# Shaping a minibinder for an archaeal PIN domain-containing protein

The site on this archaeal PIN domain-containing protein posed a problem of mixed chemistry. Its helices displayed alanines, methionines and tyrosines among charged side chains, so a binder had to cover nonpolar surface while accommodating groups that prefer water or an opposite charge.

Target sequence: MVYADTDLFLALLKPSDWLKENSRKIYERYRGQITTSEATLMELLILSKKFSLDPVRIMAAVMAMTNIEDEAYLRAAYYMKEHGLNPFDALHAAKCGGTIISSDKAFDKLGIKRIKLEKPEED

Starting minibinder, 65 residues in three helices: NALKEILEALLEAIFDGQNDLADEIEKELIKAAKKIVENGYKDEDKIMKIYKKEVEELVKEYKKK

Predicted structure:
């Protein structure tokens, strides 16, 4: 397995990039052998907002190109695109499994049960 | 698994420059994600198989033209 950082995926997936031609050759050479980390996935979600790129397309393509199986990043991209969440809240929403401990009201609109840190426990 | 097949179809469309096909496949992914959320994260594989079938039909239609 060969590890790729963020630069490979940006070069392949941005509309233009000075590394694109060589990145395509490297991808084809190592196809099926490419791995990465959750750090790369999170960075790509953040950068998709910065570069006005489609986070759903980016996460889907990276998951197709690598051995990453954690679908939470694709769900996070969905929350970013369809609900306008920032990347960190989107990943929290995607990983919580429907219940979250939080003081952030942003989760109340998403069909997620929130255990509210700002309210006292009741009997 | 059905999700991986959809992801591979999307990747191939992107690399082949088939932008209209890539857009349509992504729309199916978004519909699947919405349906899974609405279903409380139950039956994800069943739901994804439905959308895989839709993606297969999209690929067939684009290969005809």
């Amino acid at each position: 397995m060969v590890y790729a950082d963020t630069d490979l995926f940006l070069a392949l997936l941005k509309p233009s990039d000075w590394l694109k031609e060589n990145s395509r050759k490297i991808y084809e050479r190592y196809r099926g052998q490419i791995t990465t980390s959750e750090a790369t996935l999170m960075e790509l979600l953040i950068l998709s907002k910065k570069f006005s790129l489609d986070p759903v397309r980016i996460m889907a393509a990276v998951m197709a190109m690598t051995n990453i199986e954690d679908e939470a990043y694709l769900r996070a991209a969905y929350y970013m695109k369809e609900h306008g969440l920032n990347p960190f809240d989107a990943l929290h929403a995607a990983k919580c499994g429907g219940t979250i401990i939080s003081s952030d009201k942003a989760f109340d609109k998403l069909g997620i049960k929130r255990i509210k840190l700002e309210k006292p426990e009741e009997d | 698994n059905a999700l991986k097949e959809i992801l591979e179809a999307l990747l191939e469309a992107i690399f082949d420059g088939q932008n209209d096909l890539a857009d349509e496949i992504e729309k199916e992914l978004i519909k699947a994600a919405k349906k899974i959320v609405e279903n409380g994260y139950k039956d994800e594989d069943k739901i994804m198989k439905i959308y895989k079938k839709e993606v297969e039909e999209l690929v067939k239609e684009y290969k005809k033209k």

All structures and binding changes described here were computed by a model, not measured. Each candidate added swaps to the working design, meaning the best design so far, and was compared with it.

## Helix 1 and its neighbours

Were the binder to take on K4E/E44D, the predicted result would be a loss of binding. Binder K4 had hydrogen-bonded to the backbone of target M63 and T66, whereas glutamate gave up those bonds and sat near the like charge of target E69. On helix 3, E44D relieved a similar repulsion with target E71, apparently without compensating.

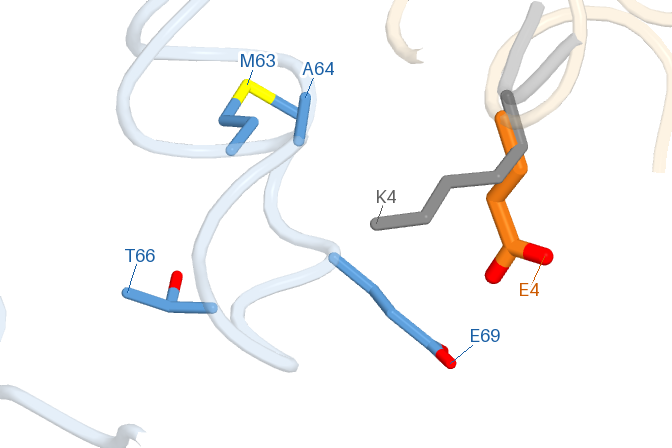
K4E beside target M63, A64, T66 and E69, with the old side chain gray, the new one orange and target residues blue. Throughout, dashed lines are the polar contacts of just the one model drawn; the text goes by what most predictions agree on, which may be fewer bonds.

The binder bearing K4Y/F15W fell far short of the working design in the prediction. Binder F15 had rested against target L12, R24 and Y27, its backbone hydrogen-bonded to R24. Tryptophan may have been too large there, but the model could not place this candidate reliably, and either swap could have been responsible.

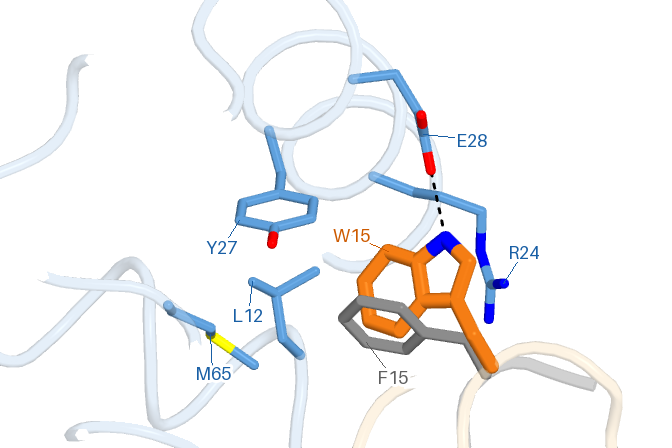
F15W among target L12, R24, Y27 and M65.

K4L/A22T was a large predicted loss for binding. Leucine could not supply the lysine's hydrogen bonds, and threonine added a branch on helix 2 where binder A22 had only grazed target R57. With no dependable model of the complex, the cause remained open.

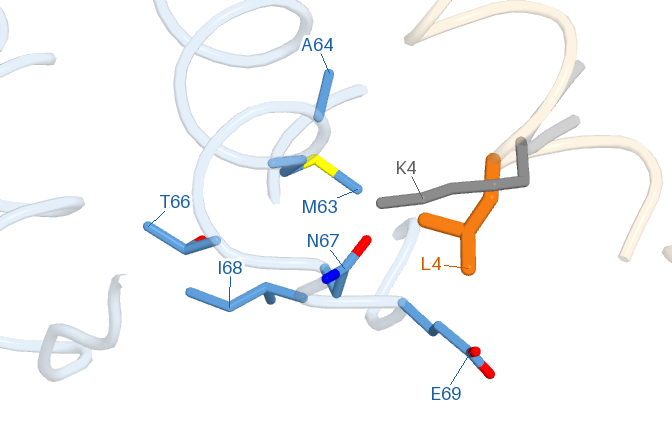
K4L near target M63, T66, N67 and E69.

## The shared face of helices 1 and 2

According to the prediction, the L11K/I30Q variant bound far worse than the working design. Binder L11, on helix 1, had covered target A61, A64 and M65, while I30, on helix 2, had lain against target Y78, K81 and E82. The new arrangement was uncertain, but burying a charge and an amide in place of hydrocarbon was probably costly.

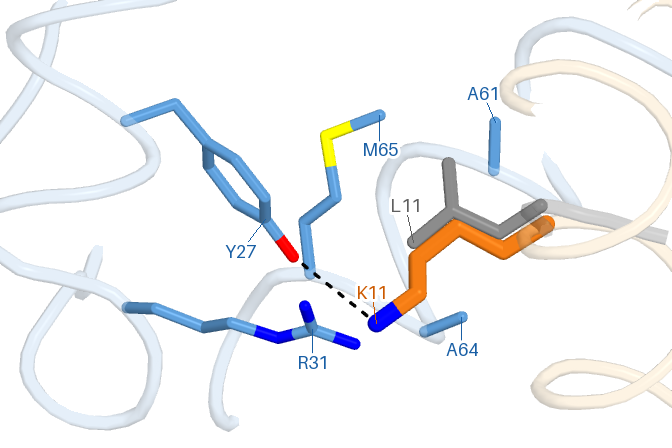
L11K facing target A61, A64 and M65.

The computed affinity conferred by D23W/E26V trailed that of the working design by a wide margin. Both helix 2 acids had formed salt bridges with target R57, and E26 had another with target K81. No trustworthy pose emerged, though neither uncharged replacement could have kept those pairings.

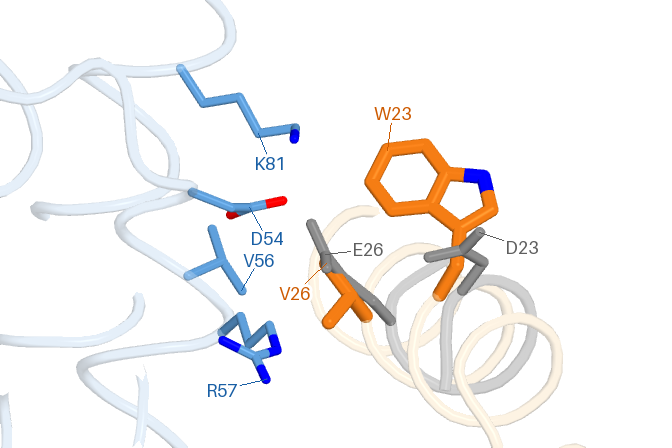
D23W and E26V with target D54, V56, R57 and K81.

On this prediction, L7F/F15Y would make binding much weaker. Binder L7 had fitted against target A60, M63 and A64, where a rigid ring may have lacked room. The hydroxyl added at binder position 15 was another suspect, and the unresolved geometry could not distinguish the two.

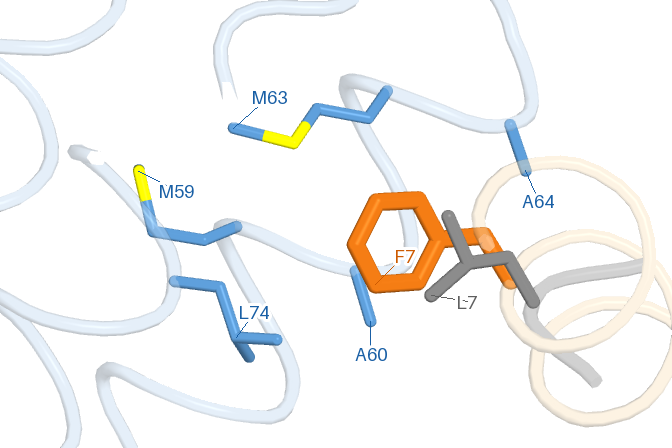
L7F against target A60, M63, A64 and L74.

Were the binder to adopt L3I/I30L, a large loss of binding would be expected. Binder I3 kept the contact with target E71 and added L74, while binder L30 kept target K81 but exchanged Y78 and E82 for V56. Both swaps merely moved a branch, suggesting that shape mattered beyond hydrophobicity, perhaps especially against target Y78.

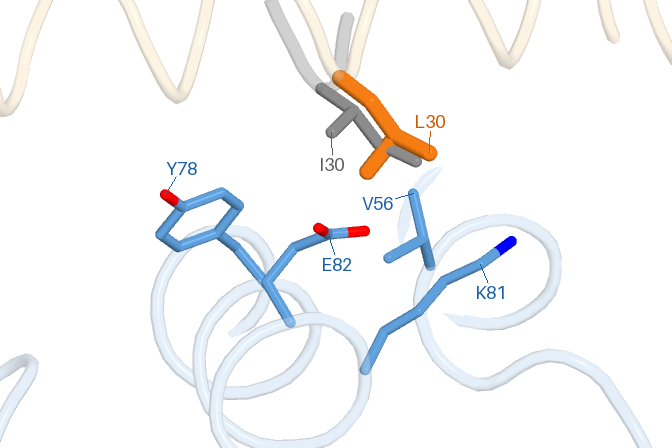
I30L amid target V56, Y78, K81 and E82.

The binder bearing F15N/E26D greatly underperformed the working design in the model, which found no convincing placement for it. Asparagine removed the ring that had met target R24 and Y27. Aspartate preserved the charge at binder position 26 but, being one carbon shorter, may not have reached both target R57 and K81.

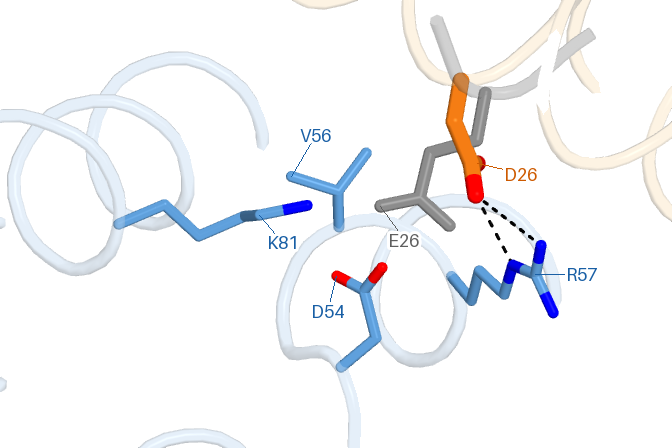
E26D near target D54, V56, R57 and K81.

L11M/F15E was a heavy loss for modelled binding. A flexible methionine replaced the leucine over target A61 and A64, and an acid replaced the ring beside target Y27. The new contacts could not be established, but any attraction to target R24 was evidently insufficient to rescue the pair.

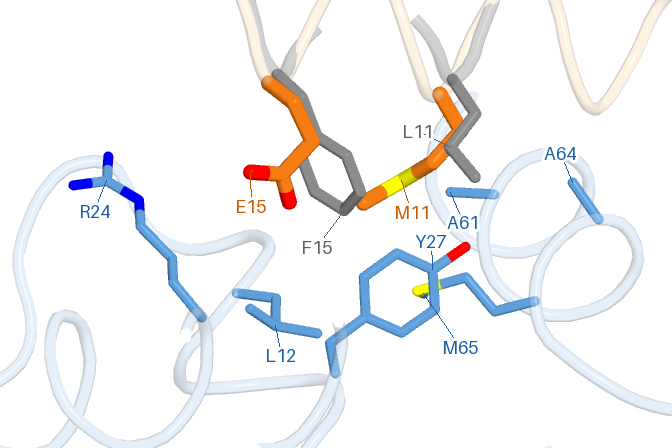
L11M and F15E with target R24, Y27, A61, A64 and M65.

According to the prediction, the I14F/K34L variant bound much more weakly than the working design. Binder I14 had leaned on target R57, and binder K34 on target Y78, a reminder that charged side chains also offer hydrocarbon for packing. No reliable structure was available to explain the loss, and the starting sequence remained the working design.

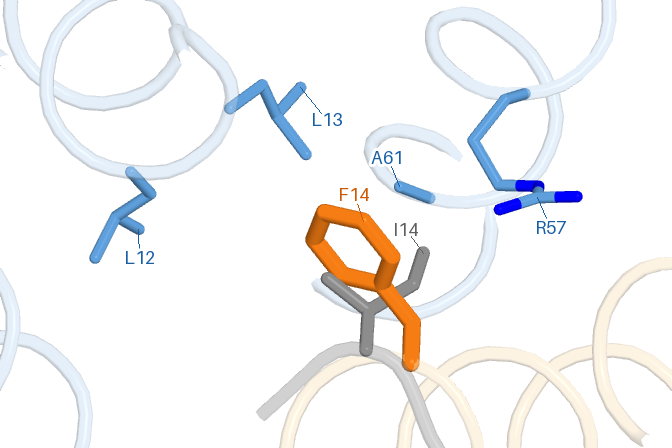
I14F beside target L12, L13, R57 and A61.

## Along helix 1, from the target loop to Y27

The predicted affinity conferred by K4M/M48H exceeded that of the working design. Binder M4 traded the lysine's hydrogen bonds for packing against target loop residues N67 and E69. On helix 3, H48 brushed target E71, where methionine had made no lasting contact, and binder Y41 gained contact with target G97 and a hydrogen bond to the backbone of A93.

An unbranched, neutral chain may have suited position 4 better than glutamate, tyrosine or leucine, but each had come with a second swap, so none was tested alone. Both K4M and M48H were carried forward.

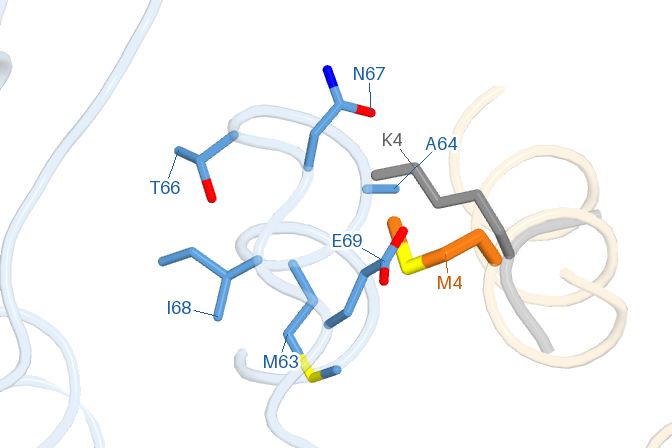
K4M alongside target T66, N67, I68 and E69.

On this prediction, L7H/F15I would make binding far weaker. Binder H7 still met target A60 and M63 and also reached L74, but it brought a polar ring onto nonpolar surface. Binder I15 retained only target Y27, losing R24 and M65. New contacts elsewhere, including a salt bridge from binder E12 to target R31, did not make up the difference.

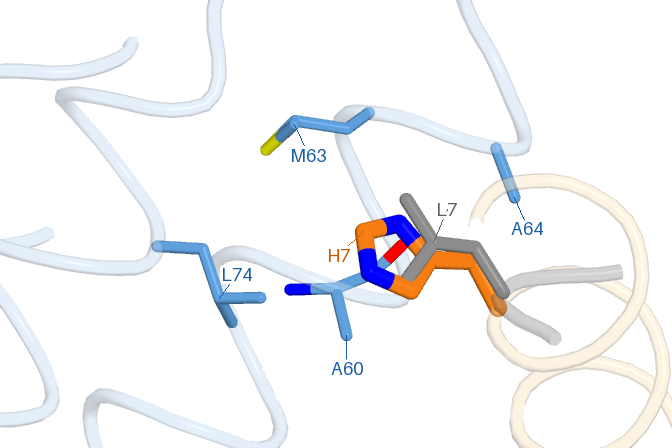
L7H among target A60, M63, A64 and L74.

## The binder loop and the target helix bearing Y78

Were the binder to take on I14T/Y41A, the modelled result would be weaker binding. In the binder's loop, Y41 had lain against target R75 and G97 and hydrogen-bonded to Y79 and the backbone of A93. Alanine scarcely reached target R75, and binder T14 likewise drew back from target R57, so lost contact at either site could have contributed.

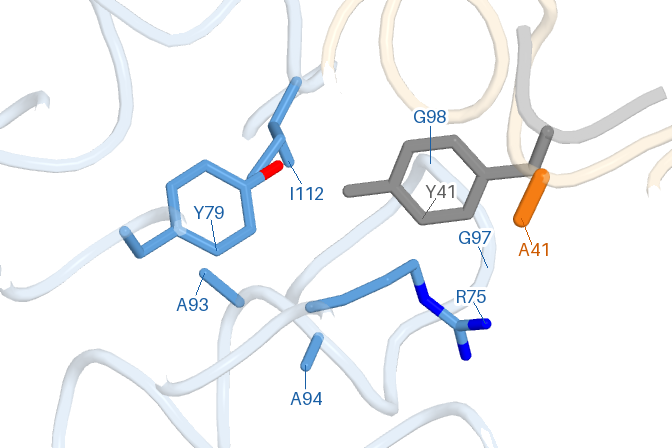
Y41A near target R75, Y79, A93 and G97.

The binder bearing A33V/V37I outperformed the working design in the prediction. Both helix 2 positions had touched target Y78 and still did, but valine now also reached target L74 and R75, and isoleucine reached Y79. Binder I30 added contact with target V56, and binder H48 hydrogen-bonded to target E71.

Modestly larger side chains seemingly filled spare room. The gain came even though binder Y41 lost its hydrogen bonds and binder E44 lost a salt bridge with target R75. Both swaps joined the working design.

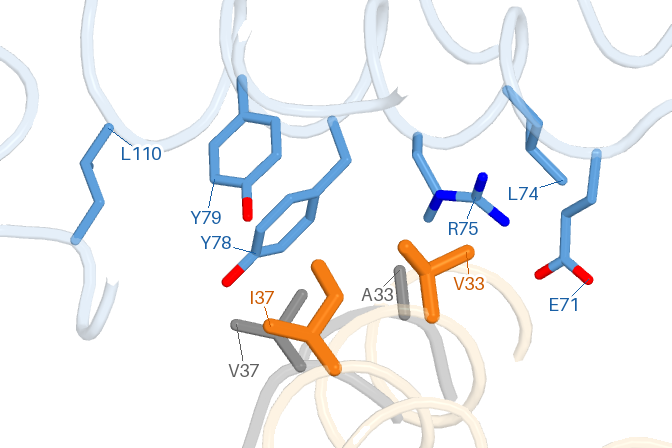
A33V and V37I against target L74, R75, Y78 and Y79.

## The charged rim

E8K/I36R was a predicted loss for binding. Both original residues had only skimmed the target. Binder K8, on helix 1, now met target A64 and hydrogen-bonded to N67, while binder R36, on helix 2, formed a salt bridge with target E71. These added contacts did not explain the decline, although exposed polar pairs often gain little over contact with water.

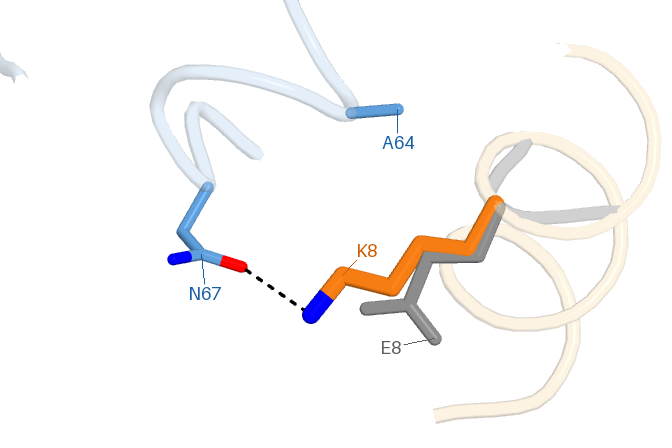
E8K beside target A64 and N67.

According to the prediction, the E26S/I36R variant bound worse than the working design. Serine removed the repulsion with target D54 but surrendered the salt bridges to R57 and K81. Binder R36 again paired with target E71, this time also lying near the positive R75. Since both candidates containing I36R declined, the serine could not take all the blame.

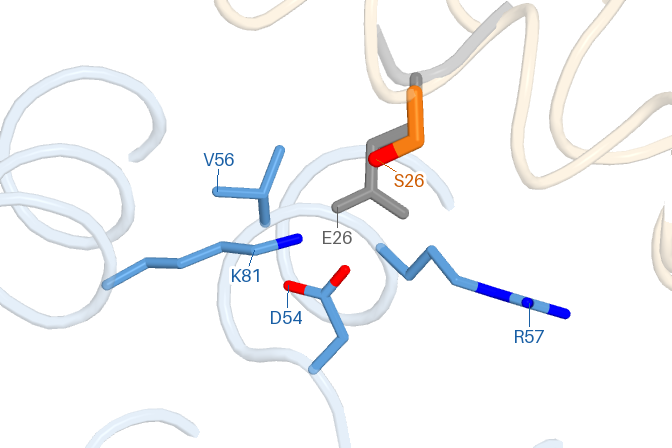
E26S with target D54, V56, R57 and K81.

## The whole interface

The best design overall carried K4M/A33V/V37I/M48H. Its interface was modelled with confidence, and it was predicted to bind far better than the start.

Final sequence: NALMEILEALLEAIFDGQNDLADEIEKELIKAVKKIIENGYKDEDKIHKIYKKEVEELVKEYKKK

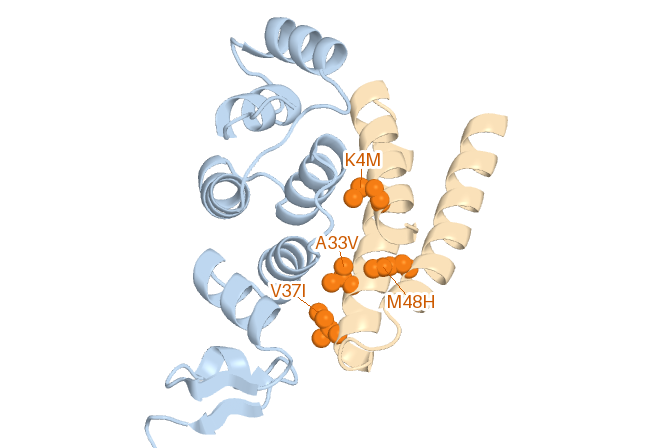
The final complex, with the target pale blue, the binder pale orange and the side chains changed from the start as orange spheres.

The predictions favored a nonpolar stripe on binder helix 1: L7 and L11 over the target's alanines and methionines, I14 against target R57, and F15 beside target R24 and Y27. On helix 2 they favored branched aliphatic residues, I30, V33 and I37, around target Y78, together with acids at positions 23 and 26 for target R57, the latter also reaching K81. At the edges, the preferred binder had M4 on the target loop, H48 at target E71, and Y41 against target R75 and G97.

Because swaps always came in pairs, the warnings applied most firmly to those combinations. The predictions disfavored candidates that put polar groups at binder positions 7, 11 or 30, replaced F15 or I14, shortened or neutralized E26, trimmed Y41, or placed an acid at position 4 or arginine at 36. They favored keeping the central packing and the R57 salt bridges intact while extending contact modestly around them.